# Side-chain changes in a nanobody against S-adenosylmethionine decarboxylase

The target was S-adenosylmethionine decarboxylase from the Patescibacteria group.

Target sequence: MVIHETNQISNGVKKIYGKELILDLFECDPKIIRSKKKILEYSNKICNLIKMKKYGKPICERFGFGKDLTAGFSLVQLIESSLVSGHFSELWNQAFIDIFSCKLFDEKMATNFTKKFFKAKKIKNRVLIR

Starting nanobody (VHH), numbered sequentially rather than by an antibody scheme: QLQLVESGGGLVQAGGSLRLSCTASGSTVSMGWFRQGPGKEREFVASIYWSSGTTYYADSVKGRFTISRDNAKNTLYLQMNSLKSEDTAVYYCAASEEYTPGGLFDHWGKGTRVTVSS

Predicted structure:
Amino acid sequence: MVIHETNQISNGVKKIYGKELILDLFECDPKIIRSKKKILEYSNKICNLIKMKKYGKPICERFGFGKDLTAGFSLVQLIESSLVSGHFSELWNQAFIDIFSCKLFDEKMATNFTKKFFKAKKIKNRVLIR
Amino acid sequence: QLQLVESGGGLVQAGGSLRLSCTASGSTVSMGWFRQGPGKEREFVASIYWSSGTTYYADSVKGRFTISRDNAKNTLYLQMNSLKSEDTAVYYCAASEEYTPGGLFDHWGKGTRVTVSS
């Protein structure tokens, strides 16, 4: 709720350089989090939603094989003011997404859209001021 | 605080069946079974999200093991069919009271031994 109470850890700096939205998604739809096409679609739509201009093509590659408990796609999309990144875990149908921007964006709208896109039954969000 | 008590382990012939039980002392978000065979690392067997009933299985047990729960008794079950010698292990009940990344569990039972004889 009161995000300002975490700012004292950063040496009392009052000016905000930017915000990082951290999203942990649980019980996602496996057909979405295991689809490179759907993850790239998310990348495009979330950037449009938060009104961030993309820089270059996103990177989306699958890592982990065999018994790797963290296997799944990783995403990086640079935006002109920072980046969107994530990892989409196949074993537990979970997704871990970071949105860092030096420009203002609506964290609640981003959180709600992300939860709906991946059809997650639970999402945890944290906002860090930097 | 949360306590997990397993039961149902024992000696069984290959091809046989056994049902494990685990009673939790409180509410959980997820519960699961892990096992540790002789000289092996602990490995994931199966898990269930308590509210939704969504289940997950290791490839080595798919089609042979069934995880289920009885919400009224706060009890988790593992029905083990078509048992093989490689299923011999100490089976551990695990639980989390919150959604956790990577399916991490923060509460563990003491385990129940299953021995499958040829």

All structures and effects on binding were computed predictions, and none was measured.

## Ser30→Ala + Asp106→Glu

The first candidate, Ser30→Ala + Asp106→Glu, was predicted to strengthen binding. Neither binder position made a lasting contact with the target before or after, so the contacts did not explain the gain, and neither change could be credited alone. Both were carried forward into the parent sequence, the best design so far.

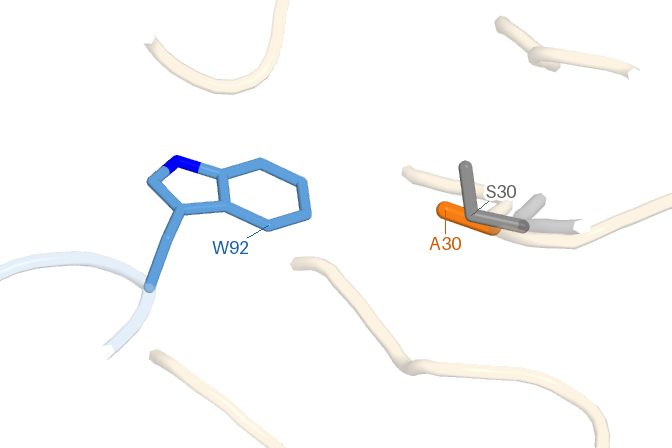
Ser30→Ala, with the old side chain in gray, the new one in orange and target Trp92 in blue. Only one of the repeated predictions is pictured each time, with dashes for its possible hydrogen bonds; some don't hold up in repeat predictions, and the text doesn't count them.

## Ser52→Met + Tyr99→Trp

With Ser52→Met + Tyr99→Trp, predicted affinity fell sharply, and the parent sequence was kept. Binder Ser52 had hydrogen-bonded to target Glu27. Binder Tyr99 had rested against target Phe26, Glu27 and Lys122, with a hydrogen bond to Glu27 and a backbone hydrogen bond to Lys124. The candidate could not be placed reliably on the target. Removing both hydroxyls near the Glu27 carboxylate was one plausible cause, and added bulk another.

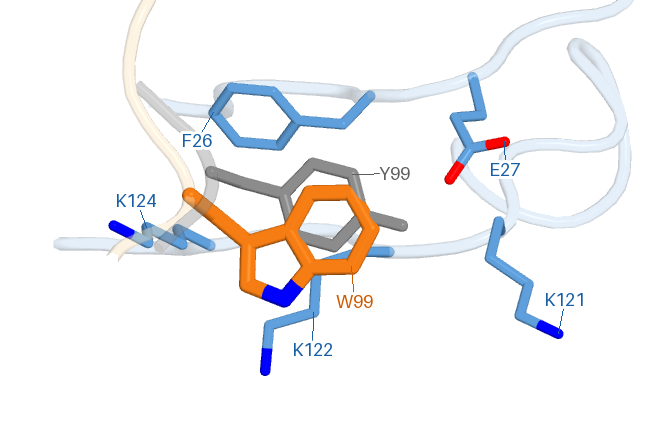
Tyr99→Trp with target Phe26, Glu27, Lys121, Lys122 and Lys124.

## Tyr49→Gly + Tyr99→Pro

Tyr49→Gly + Tyr99→Pro was predicted to destabilize the complex severely and was discarded. Binder Tyr49 had lain against target Glu27 and hydrogen-bonded to Gln94, which required a side chain that glycine lacks. Proline at binder position 99 removed the phenol ring and constrained a backbone that had bonded to target Lys124. Either change could have been responsible, and no dependable bound structure emerged.

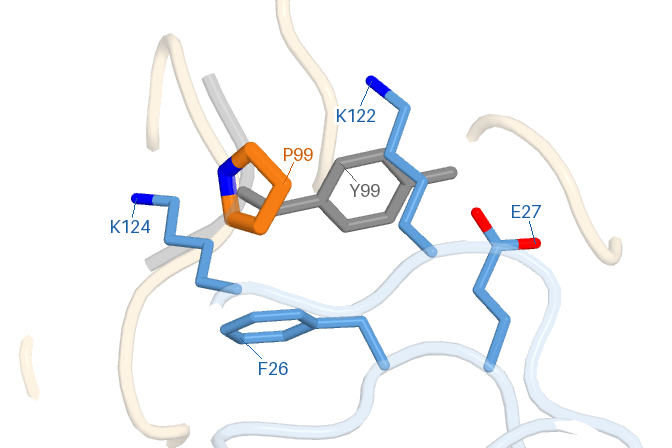
Tyr99→Pro with target Phe26, Glu27, Lys122 and Lys124.

## Ser52→Trp + Tyr56→Ile

Computed binding was essentially unchanged by Ser52→Trp + Tyr56→Ile, which was not adopted. Binder Trp52 gave up the serine's hydrogen bond to target Glu27 and leaned on Lys121, while binder Thr54 gained a bond to Glu27, perhaps compensating. Binder Ile56 still touched target Leu91 and Trp92, but lacked the tyrosine's contact with Asn93 and its hydrogen bonds to Asn93 and the Trp92 backbone. Binder Phe44 also lost contact with target Leu69.

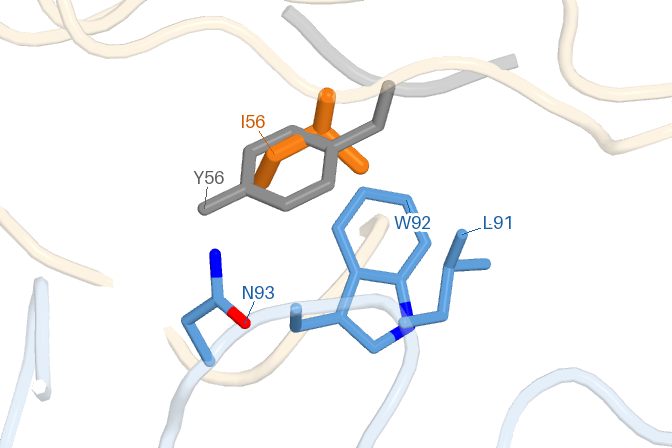
Tyr56→Ile with target Leu91, Trp92 and Asn93.

## Tyr56→Gln

Tyr56→Gln raised predicted affinity and entered the parent sequence. The tyrosine had covered target Leu91, Trp92 and Asn93 and hydrogen-bonded to the latter two, whereas glutamine touched only Leu91. Binder Tyr49, however, gained a hydrogen bond to the backbone of target Trp92. The slimmer side chain may have let Tyr49 take over this partner in a more favorable arrangement.

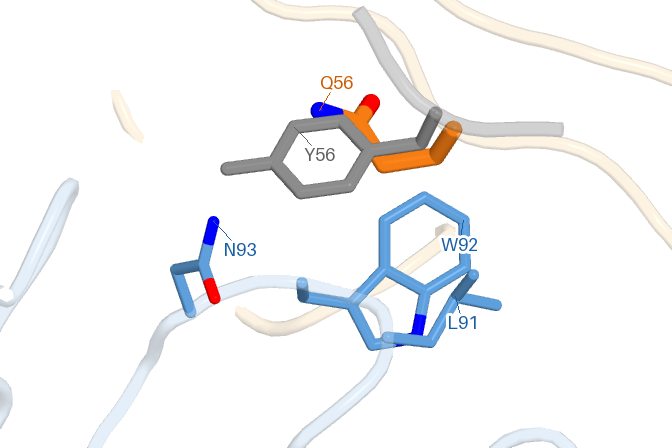
Tyr56→Gln with target Leu91, Trp92 and Asn93.

## Thr100→Tyr

Thr100→Tyr left predicted affinity about where it was and was not retained. Both residues formed a backbone hydrogen bond with target Gln94. Such a bond needs no particular side chain, which probably explained why a large aromatic ring was tolerated without benefit.

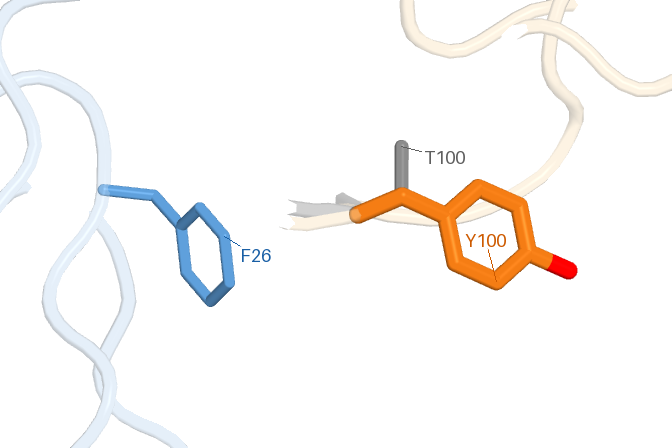
Thr100→Tyr with target Phe26.

## Gln56→Val + Gly103→Phe

Computed binding went down with Gln56→Val + Gly103→Phe, so the parent sequence stood. Valine preserved the contact with target Leu91, and phenylalanine settled against target Trp92, which the glycine had only grazed. Binder Glu43 gained a salt bridge with target Lys67, and binder Gly102 a backbone hydrogen bond to Trp92. However, binder Phe44 left target Leu69, and binder Tyr49 lost its bond to target Gln94. These losses may have outweighed the gains.

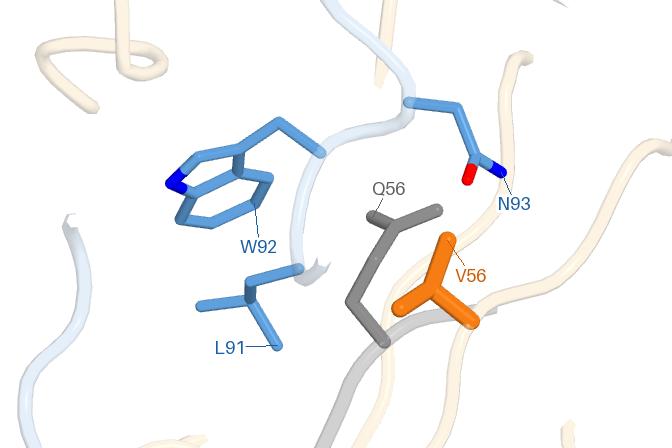
Gln56→Val with target Leu91, Trp92 and Asn93.

## Gln56→Tyr + Gly103→Met

The candidate carrying Gln56→Tyr + Gly103→Met was predicted to weaken binding and was set aside. Binder Tyr56 recovered its earlier contacts with target Leu91, Trp92 and Asn93. Binder Met103 lay against Trp92 and binder Gly102 gained a backbone bond to it, but binder Phe44 again lost target Leu69. Since tyrosine had already proved less favorable than glutamine at position 56, the decline could not be assigned to methionine.

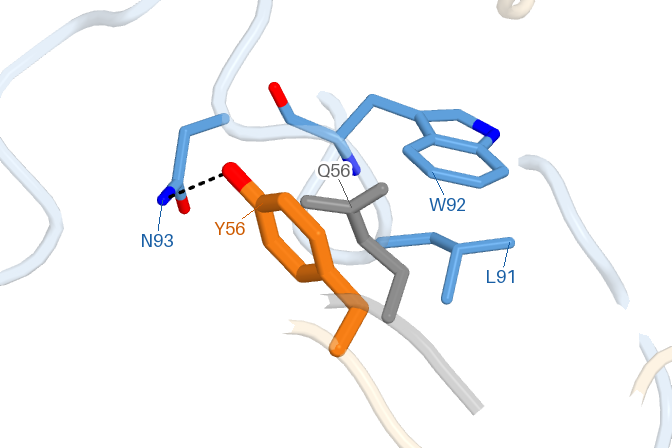
Gln56→Tyr with target Leu91, Trp92 and Asn93.

## Tyr99→Lys + Pro101→Ser

After Tyr99→Lys + Pro101→Ser, computed binding dropped steeply, and neither change was kept. The binder's Tyr99 and Pro101 rings had met target Phe26 and Phe96, respectively. A charged lysine and a small polar serine would be expected to suit these aromatic strand residues poorly, although no trustworthy bound arrangement was obtained to confirm this.

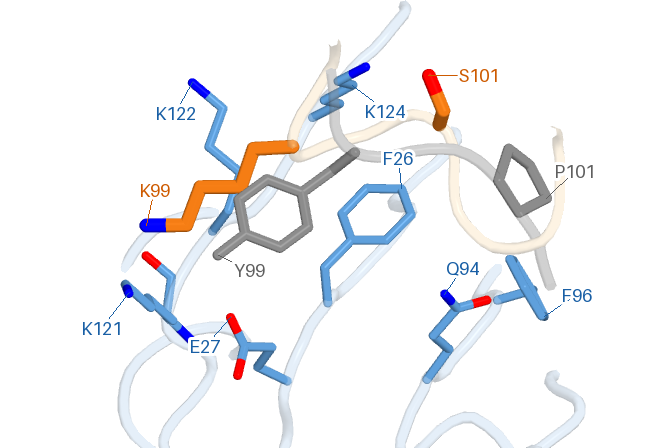
Tyr99→Lys + Pro101→Ser, overlaid on the parent's pose, with target residues including Phe26, Glu27, Phe96 and Lys124.

## Ser52→His + Gln56→Phe

Ser52→His + Gln56→Phe was predicted to weaken binding greatly and went no further. The changes replaced the binder hydroxyl that bonded to target Glu27 and put an aromatic ring where glutamine had touched target Leu91. The candidate's position on the target was uncertain, so its contacts and the share of each change remained unknown.

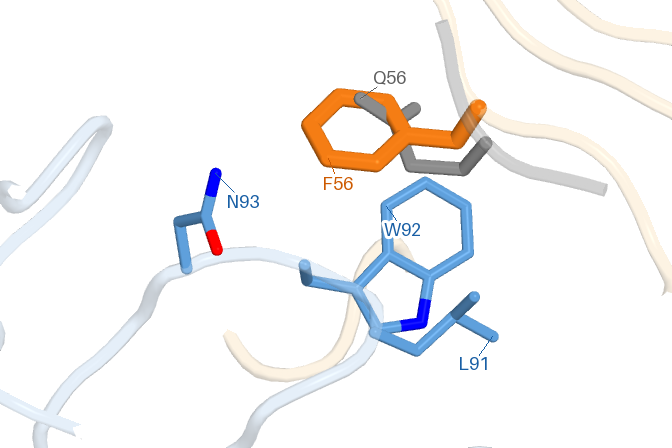
Gln56→Phe with target Leu91, Trp92 and Asn93.

## Ser52→Ile

Ser52→Ile caused a large fall in predicted affinity and was rejected. No reliable complex was modelled, but isoleucine's branched hydrocarbon side chain cannot reproduce the serine's hydrogen bond to target Glu27. Size alone seemed an unlikely cause, because tryptophan had been tolerated here alongside Tyr56→Ile. In that candidate binder Thr54 had bonded to Glu27 instead, suggesting that the carboxylate needed a donor somewhere in this loop.

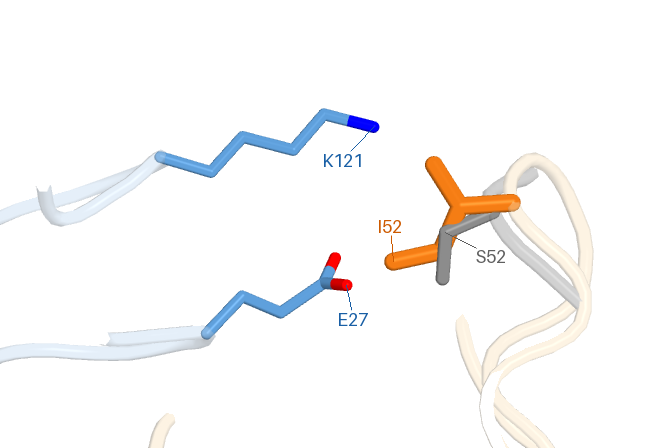
Ser52→Ile, overlaid on the parent's pose, with target Glu27 and Lys121.

## Val29→Ala + Thr100→Val

Val29→Ala + Thr100→Val was predicted to stabilize the complex, and both changes joined the parent sequence. Binder position 29 had no persistent target contact in either form, and binder Val100 kept the backbone hydrogen bond to target Gln94. Valine resembles threonine in shape, with a methyl in place of the hydroxyl. The unchanged contacts revealed neither the reason for the gain nor which change supplied it.

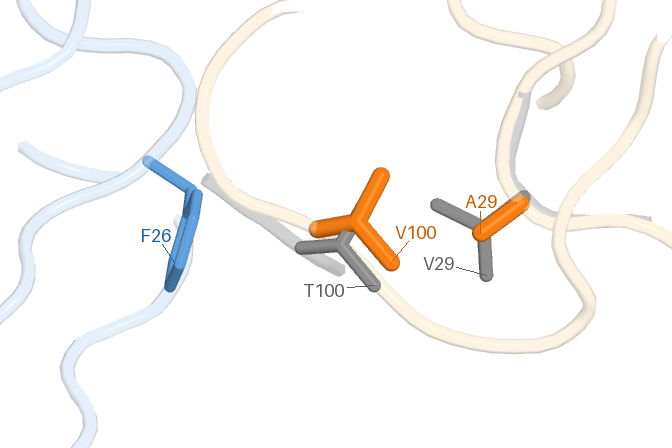
Val29→Ala + Thr100→Val with target Phe26.

## Pro101→Ala

Predicted affinity held roughly steady with Pro101→Ala, and proline stayed in the parent sequence. Alanine touched target Phe96, as proline had. A small nonpolar side chain therefore appeared sufficient here, even without the rigidity of the proline ring.

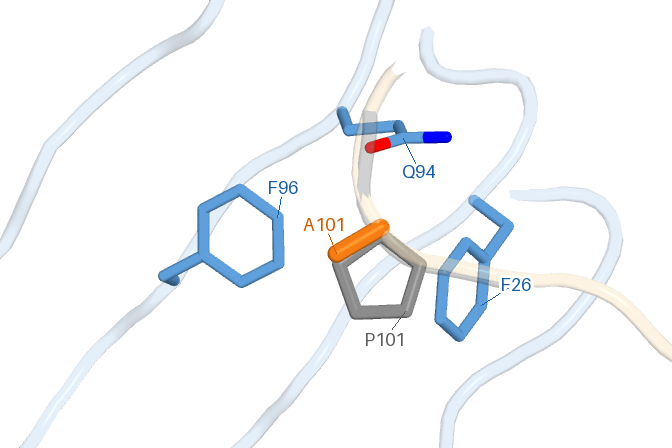
Pro101→Ala with target Phe26, Gln94 and Phe96.

## Gln56→Ser

Gln56→Ser lowered computed binding and was not carried forward. Serine maintained the contact with target Leu91 and added a hydrogen bond to its backbone, so the contacts did not account for the decline. A new hydrogen bond need not be a net gain, since both partners must give up bonds to water.

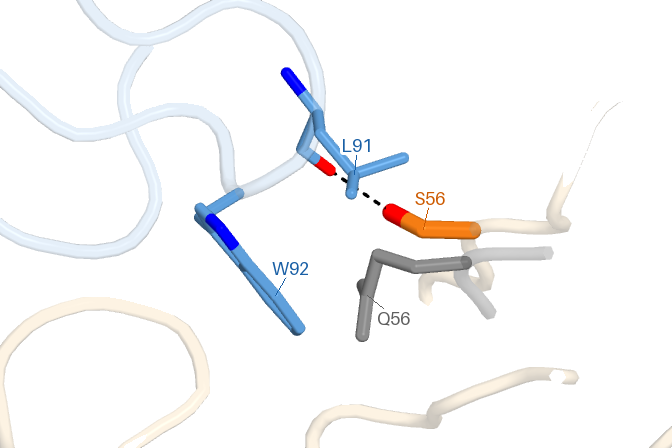
Gln56→Ser with target Leu91 and Trp92.

## Val100→Gln

Val100→Gln made no appreciable difference to computed binding, and valine was retained. The backbone hydrogen bond to target Gln94 persisted, as it had with threonine and tyrosine. This supported the inference that binder position 100 acted mainly through its main chain.

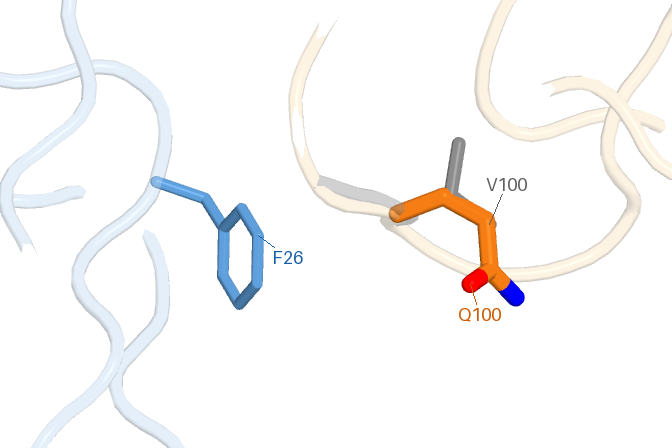
Val100→Gln with target Phe26.

## Gly102→Tyr

Gly102→Tyr was predicted to destabilize the complex strongly, so glycine remained. The tyrosine made contact with target Trp92, but the backbone hydrogen bond from binder position 102 to target Gln94 disappeared. Glycine permits close approaches and backbone angles that other residues disfavor, and the loop probably relied on that freedom to reach Gln94.

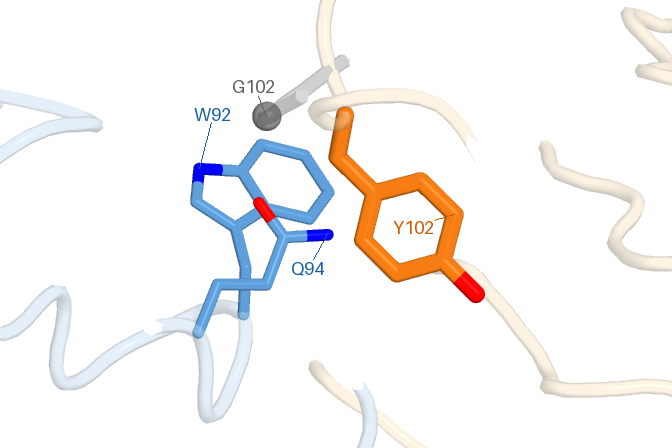
Gly102→Tyr with target Trp92 and Gln94.

## Thr54→Ser + Gln56→Tyr

With Thr54→Ser + Gln56→Tyr, predicted affinity fell far below that of the parent sequence, which was kept. Binder Thr54 had brushed target Glu27 and Asn93, whereas serine brushed only Glu27. Binder Tyr56 again covered target Leu91, Trp92 and Asn93, now without its hydrogen bonds, and binder Tyr49 lost its bond to the Trp92 backbone. Leaving that backbone bonded to neither tyrosine may have been costly, although an effect of Ser54 could not be excluded.

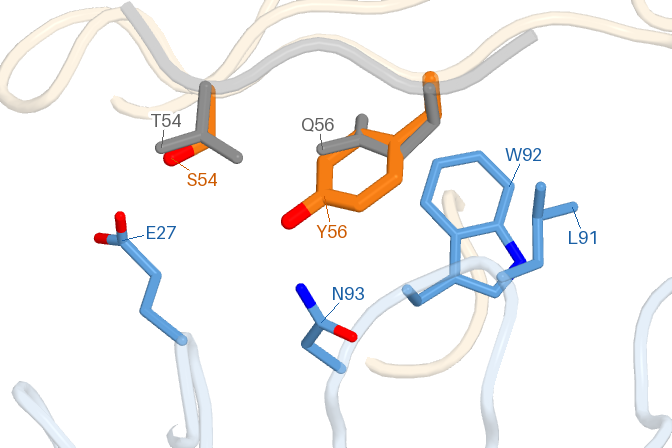
Thr54→Ser + Gln56→Tyr with target Glu27, Leu91, Trp92 and Asn93.

## Ser47→Asp + Pro101→Leu

Computed binding went down drastically with Ser47→Asp + Pro101→Leu, and the pair was discarded. Binder Ser47 had made only marginal contact with target Trp92, and binder Pro101 had sat against target Phe96. Aspartate may have brought an unfavorable charge near the indole, or leucine may have overfilled a space suited to proline and alanine. Without a credible bound structure, both explanations remained tentative.

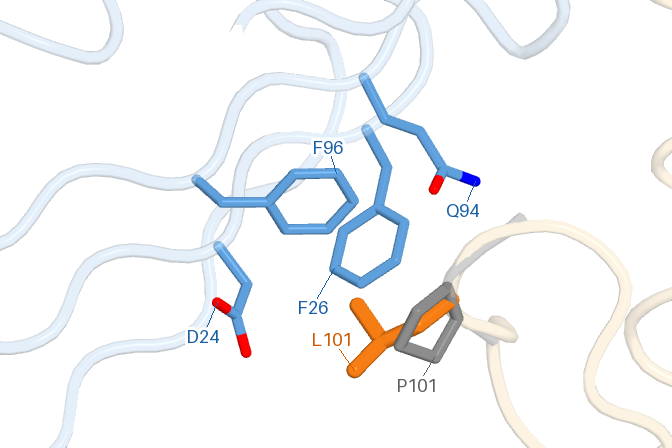
Pro101→Leu with target Asp24, Phe26, Gln94 and Phe96.

## Val29→Ala + Ser30→Ala + Tyr56→Gln + Thr100→Val + Asp106→Glu

The best design overall combined these five changes. It was predicted to bind far more strongly than the starting nanobody, and its interface was modelled with confidence.

Final sequence: QLQLVESGGGLVQAGGSLRLSCTASGSTAAMGWFRQGPGKEREFVASIYWSSGTTQYADSVKGRFTISRDNAKNTLYLQMNSLKSEDTAVYYCAASEEYVPGGLFEHWGKGTRVTVSS

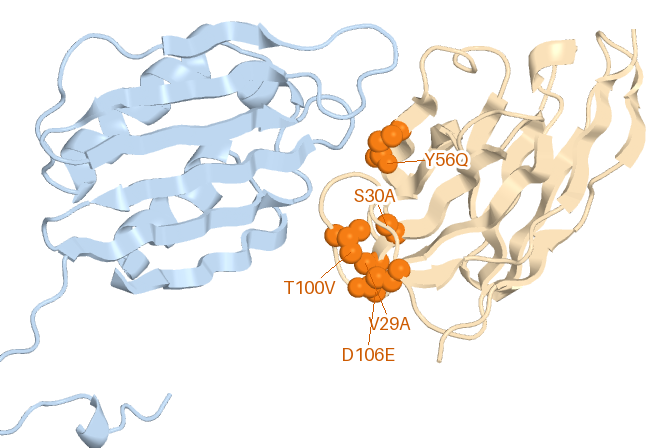
The final complex, with the target in pale blue, the binder in pale orange and the side chains that differ from the start as orange spheres.

The predictions favored a binder that engaged the target's strands through residues 99 to 102. This meant tyrosine at 99 against target Phe26, Glu27 and Lys122, proline or alanine at 101 against Phe96, and glycine at 102, with backbone hydrogen bonds to Lys124 and Gln94. Binder position 100 accepted varied side chains. Target Glu27 appeared to need a further hydroxyl donor, best left as binder Ser52.

At the target's Leu91 and Trp92 loop, the favored arrangement had binder Phe44 against both residues and Leu69, and binder Tyr49 hydrogen-bonded to the Trp92 backbone and Gln94. Glutamine at binder position 56 was preferred over tyrosine or serine.

The predictions argued most directly against isoleucine at 52 and tyrosine at 102. Replacing Tyr49 or Tyr99, enlarging Pro101 or Gly103, and introducing aspartate at 47 also fared poorly, though only paired changes tested them. Extra side-chain contact with target Trp92 was not worth pursuing in these models when it came with the loss of existing interactions.